# Mutating a minibinder against an anti-sigma factor antagonist

The target is the anti-sigma factor antagonist from an Acidobacteriota bacterium.

Target sequence: MARRHTRLTPKLRGNSVPLSLTACAVGSVTIIRCSGRIVTGAEADGLRRHVSTLLPDCRDIVLHLGSVAFIDSTGMGTLARLLTSARRCGGDVKLCNVTGEILKVLHITRLNTLFQIHESEEAAVSSFSQGMPGRRVARV

Starting binder sequence: SDSPAEKLLKKMLNAKNPEDMKKALKYLISELVSEIKELSDDDDDDDDEDIEELIEYIKGAYKGIFNFFADAIEEENEE

Here is the predicted structure of the unmutated complex.
Amino acid sequence: MARRHTRLTPKLRGNSVPLSLTACAVGSVTIIRCSGRIVTGAEADGLRRHVSTLLPDCRDIVLHLGSVAFIDSTGMGTLARLLTSARRCGGDVKLCNVTGEILKVLHITRLNTLFQIHESEEAAVSSFSQGMPGRRVARV
Amino acid sequence: SDSPAEKLLKKMLNAKNPEDMKKALKYLISELVSEIKELSDDDDDDDDEDIEELIEYIKGAYKGIFNFFADAIEEENEE
């Protein structure tokens, strides 16, 4: 399958993309629905700051990426930072609704091995109730 | 069952000092680049530009991850 925009240098990187976040809670799990692009600048910083306000108390986090069109390399590193920060608090960051292009990049980079990736919010939320108490890995 | 790249990623993230982390990162990048270039062998004539773009993406992502974890290691060593 050919991937759209793989050869282009999109104008999207770093300068012109709004990131919109909406959050809700299901039990102890916080769902953050991301829309737009997770790229260098205010977008990645905004996501990082938002998650920082949730930790350590709201440490079971689902990122819904279904409306995210693009994640640049800085955005991907930011996701890994969020994961590590949550795990240091005894929680986790899980992904859901990851689009095919982003999922392919996660697999090729092997960053998929860091994240639990679920097809739906419901599956991601349910996975937290399946976690083992006391299984905390500070180093990720 | 872990692939070589998965083992290297875990080694990088579990490193006890930045030098070991940087070494694991270099091997990880080399392994991922090798895997990606194998994908381009006979499948697609236009892969060269896509391959280089993906390689740069991988390097950028892991540079950010390395910097974050290296800083965390140094903070753990503070007295």

All structures and binding changes described here are computational predictions, not experimental observations.

## The binder's third helix and its neighbours

Binder E53 grazes target R7, and binder I58 rests against target T109. Does E53I/I58P render the binder less effective in the model? Yes, predicted binding is far weaker, and the starting design stays. No reliable pose emerges. Proline inside the third helix may well distort it, though the two mutations are not separated.

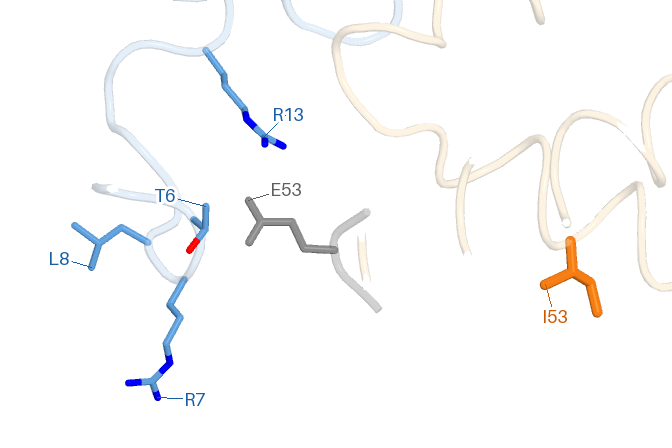
E53I, overlaid on the earlier pose near target T6, R7, L8 and R13, with the old side chain gray, the new one orange and target residues blue. Here and below, any dashes link polar atoms that lie close in one sampled model; a bond that most other predictions lack is treated as absent in the text.

Binder L13 touches target L114, and binder F68 lies against target R81. How would predicted binding shift with L13V/F68D? It would probably not shift, and the variant is set aside. V13 still reaches target L114, while D68 forms a salt bridge with target R81 and a hydrogen bond with target T84. These polar contacts may make up for the missing ring.

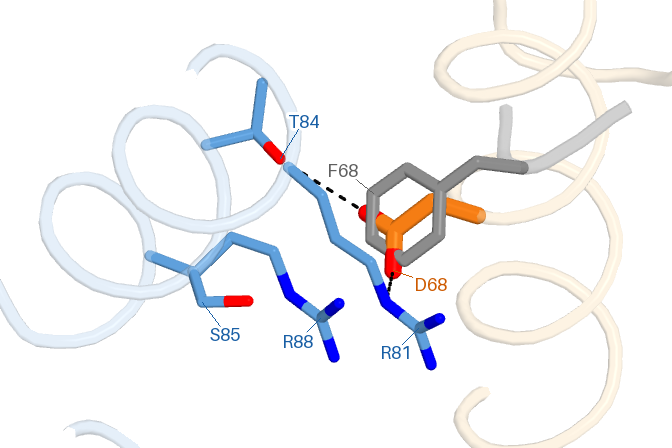
F68D beside target R81, T84, S85 and R88.

Binder E6 touches target T113. Binder Y57 hydrogen-bonds to the backbone of target I71 and D72 and nestles against target S73, M76 and V105. Is modelled binding enhanced by E6D/Y57R? No, it is diminished, and neither mutation is kept. The binder cannot be placed with confidence. Flexible, charged arginine is plausibly a poor substitute for a ring that both fills space and positions a hydroxyl, though E6D may contribute.

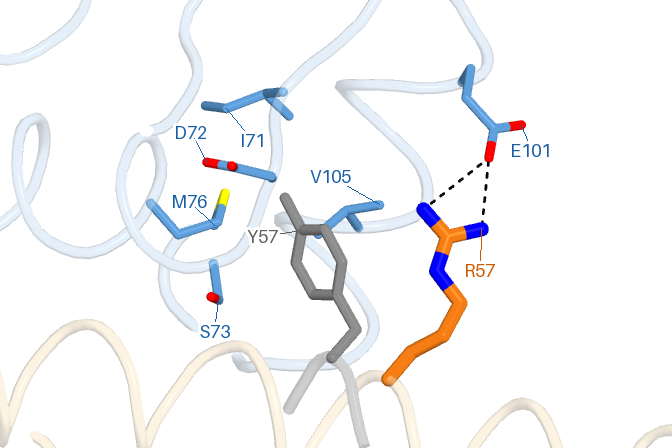
Y57R among target I71, D72, S73, M76, E101 and V105.

Binder Y62 hydrogen-bonds to the backbone of target T109 and contacts target T109 and L111, while binder F68 meets target R81. Does Y62F/F68D make the binder less effective in the prediction? Yes, far less, so it is dropped. No dependable pose is found. Because F68D is tolerated alongside L13V, suspicion falls on Y62F, which keeps the ring but removes its hydroxyl.

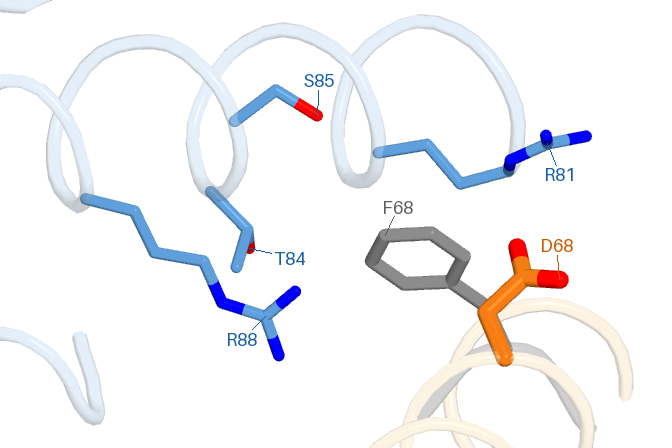
F68D, overlaid on the earlier pose, with target R81, T84, S85 and R88.

Binder E49 has no stable target contact, and binder I58 touches target T109. How would computed binding change with E49D/I58Q? It would likely weaken, leaving the starting design as the best so far. D49 makes no lasting contact and Q58 still meets target T109, so the contacts do not explain the loss. Partly burying a polar amide may be costly.

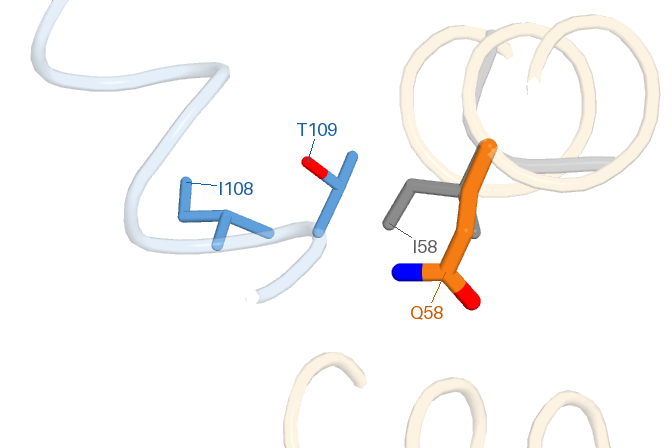
I58Q next to target I108 and T109.

Binder L54 leans on target I108, and binder A61 on target S73. Is predicted binding enhanced by L54R/A61T? Yes, it is enhanced, and this becomes the best design so far. T61 reaches target M76 and T109, while R54 has no steady partner and binder I36 loses touch with target I108. Threonine may fill space that alanine leaves empty, although neither mutation is tested alone.

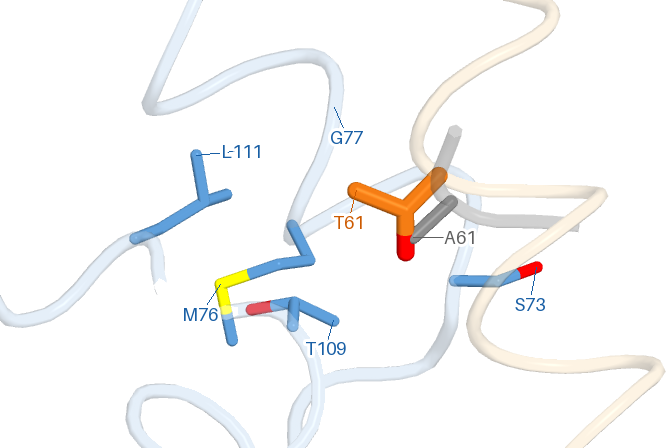
A61T among target S73, M76, G77, T109 and L111.

## Around target residues 108 to 111

Binder D45 makes no lasting target contact, whereas binder Y62 bonds to the backbone of target T109 and touches target L111. Does D45E/Y62R render the modelled binder less effective? Yes, far less, and it is discarded. The pose is uncertain. As with phenylalanine, the likely problem is that arginine cannot reproduce tyrosine's combination of ring and hydroxyl.

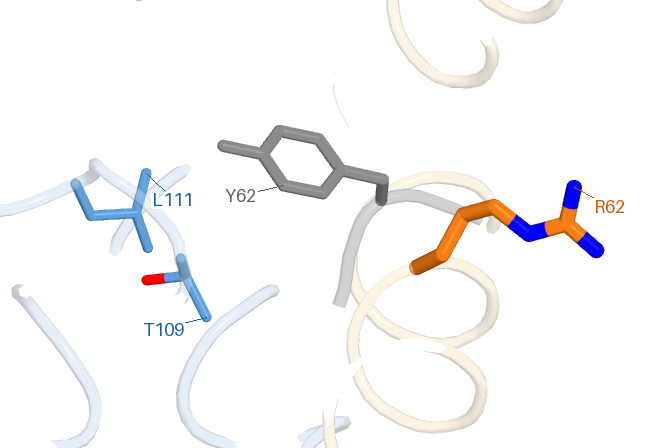
Y62R near target T109 and L111.

Binder Y57 retains its hydrogen bonds to target I71 and D72, and binder I58 now rests on target I108. How would predicted binding respond to Y57H/I58L? It would likely weaken greatly, so neither is adopted. The binder shifts, with H57 against target I108 and L58 against target I108 and T109. Binder T61 loses target M76, and binder Y62 loses target L111. Histidine may be too short to make tyrosine's backbone bonds, though leucine's different branching could also matter.

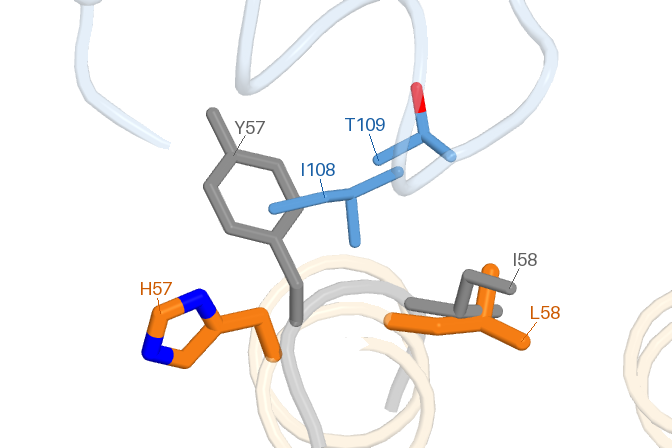
Y57H/I58L with target I108 and T109, the earlier binder overlaid on the variant's pose.

With the same binder residues in place, Y57 bonded to the target backbone and I58 against target I108, is computed binding enhanced by Y57N/I58Y? No, it is sharply diminished, and the variant is rejected. No trustworthy pose results. A tyrosine one position along points about 100 degrees around the helix, so it probably cannot replace Y57 and may crowd its own site.

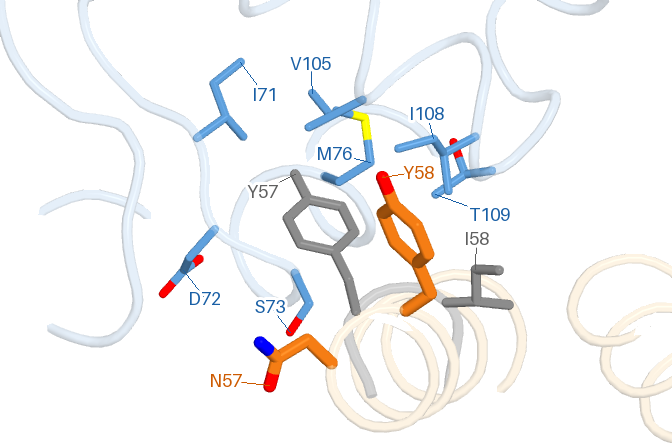
Y57N/I58Y, overlaid on the earlier pose, with target I71, D72, M76, I108 and T109.

Binder A5 brushes target R110, with which binder E35 forms a salt bridge. Does A5G/E35D leave the binder less effective in the model? Yes, far less, and the best design so far stands. The model settles on no convincing pose. Shorter aspartate may struggle to reach target R110, and glycine may loosen the first helix; either could be responsible.

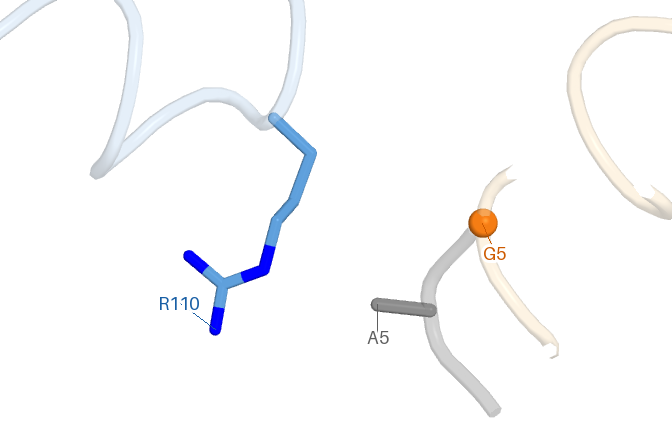
A5G, overlaid on the earlier pose, beside target R110.

## The target's N-terminal segment

Neither binder L39 nor binder D50 has a steady target partner. How would predicted binding shift if the binder took on L39D/D50W? It would probably strengthen, and both mutations are carried forward. D39 remains without a partner, but W50 lies against target H5. Binder E53 also gains contact with target R7 and hydrogen bonds to the backbone of target L8 and T9. The broad indole may extend the interface onto this loop, though a contribution from L39D cannot be excluded.

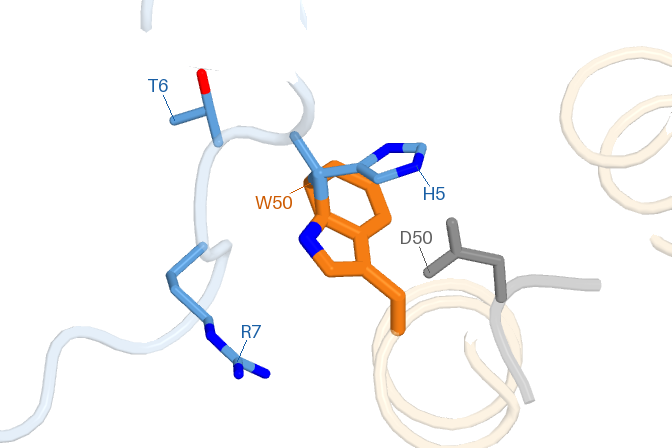
D50W alongside target H5, T6 and R7.

Binder E49 now forms a salt bridge with target R7, and binder R54 touches target L8 and I108. Is modelled binding enhanced by E49L/R54M? No, it is essentially unaltered, and the pair is not kept. L49 gives up the salt bridge, while M54 preserves both of arginine's contacts. This suggests that the bridge is dispensable and that position 54 can serve without a charge.

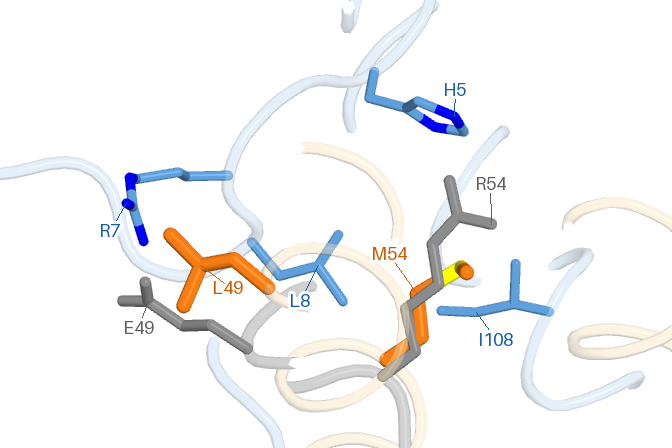
E49L/R54M with target H5, R7, L8 and I108.

Binder D43, in a loop, skims target R4. Binder Y57 now touches target L8 as well as its site around target D72 and M76. Does D43E/Y57N render the binder less effective in the prediction? Yes, far less, so it is dropped. Neither new residue holds a target contact, the pose moves, and binder W50 parts from target H5. Every variant replacing Y57 has fared worse, which points to this tyrosine as an anchor.

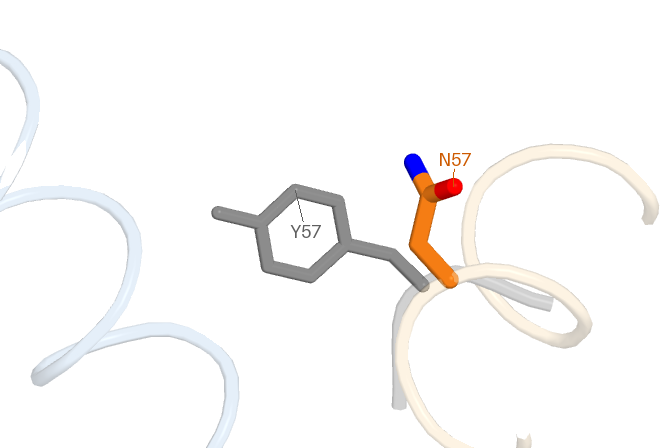
Y57N, with the earlier binder overlaid on the variant's pose and no target residue near enough to draw.

## Target residues 73 to 84 and the adjoining surface

Binder K10 sits near the similarly charged target R136, and binder F69 rests on target T84. How would computed binding change with K10R/F69M? It would probably stay about the same, and the variant is set aside. R10 grazes target T113, M69 has no stable contact, and binder E53 loses its hold on target R7, L8 and T9. Neither those contacts nor the ring at 69 appears essential.

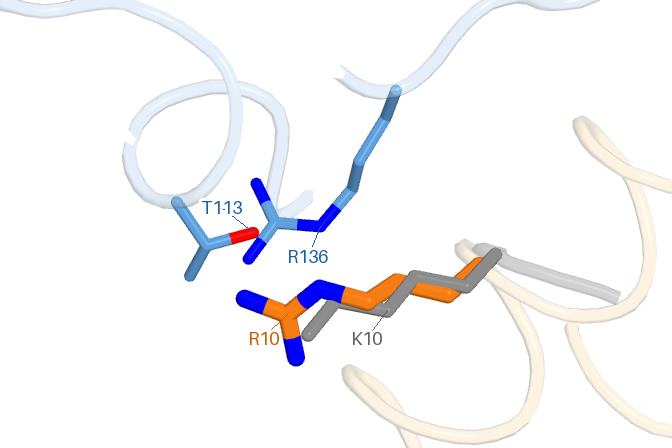
K10R with target T113 and R136.

Binder G64 only just reaches target R81, while binder F69 touches target T84. Is predicted binding enhanced by G64R/F69R? Yes, it is enhanced, giving a new best design so far. R64 lies against target T74 and hydrogen-bonds to it, whereas R69 finds no steady partner. Contact with target L111 passes from binder Y62 to binder I65. The added bond may help, as may replacing a glycine within a helix, but the two mutations' effects are not separated.

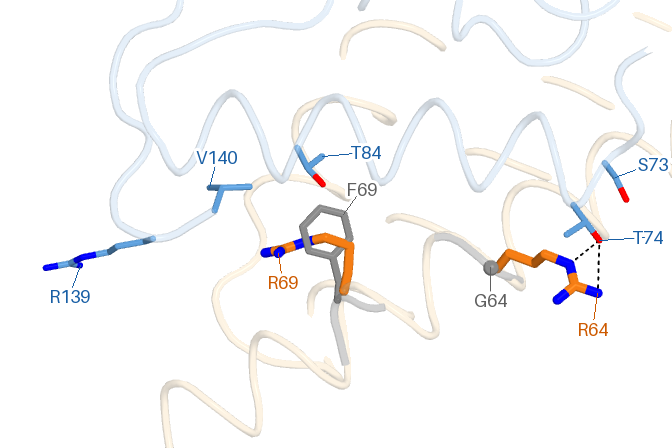
G64R/F69R with target S73, T74, T84, R139 and V140.

Binder Y62 still bonds to the backbone of target T109, and binder I65 contacts target A80 and L111. Does Y62R/I65M make the modelled binder less effective? Yes, far less, and it is not adopted. No reliable pose is obtained. Losing tyrosine's hydrogen bond would fit all the variants at position 62, although methionine may add to the damage.

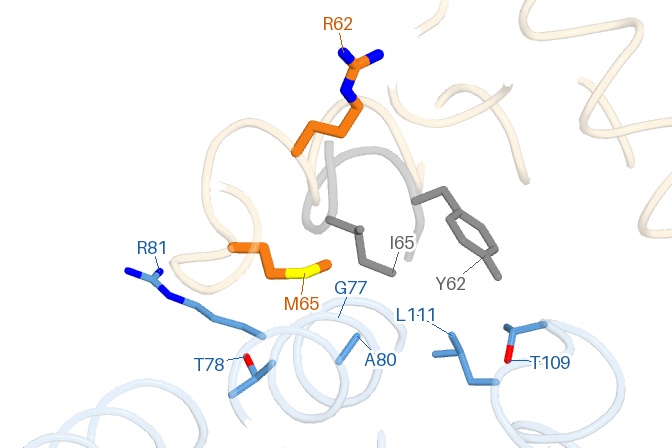
Y62R/I65M, overlaid on the earlier pose, with target G77, A80, R81, T109 and L111.

## What this target wants from a binder

The best design overall carries L39D/D50W/L54R/A61T/G64R/F69R. It has a confidently modelled interface and is predicted to bind far better than the start.

Final binder sequence: SDSPAEKLLKKMLNAKNPEDMKKALKYLISELVSEIKEDSDDDDDDDDEWIEERIEYIKGTYKRIFNFRADAIEEENEE

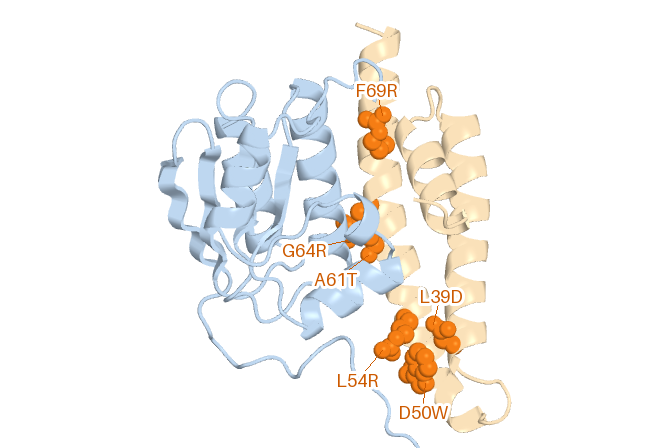
The whole final complex, with the target pale blue, the binder pale orange and side chains that differ from the start as orange spheres.

The predictions favor two tyrosines on the binder's third helix, each combining packing with hydrogen bonding to the target backbone: Y57 to target I71 and D72, and Y62 to target T109. Around them, they favor nonpolar binder I58 against target I108 and I65 against target A80 and L111. They also favor retaining binder A5 and the long acidic E35 beside target R110.

Predicted gains accompany a small, branched threonine at binder position 61, a large aromatic at 50 facing target H5, and a long hydrogen-bond donor at 64 reaching target T74. Each arrives with a second mutation, so its individual role is an inference. Binder positions 10, 13, 49, 54, 68 and 69 appear more forgiving.

The predictions argue against replacing either tyrosine, putting proline or a polar side chain at 58, and shortening A5 and E35 together. Even conservative-looking swaps, such as tyrosine to phenylalanine, deserve caution where a specific hydrogen bond or salt bridge is at stake.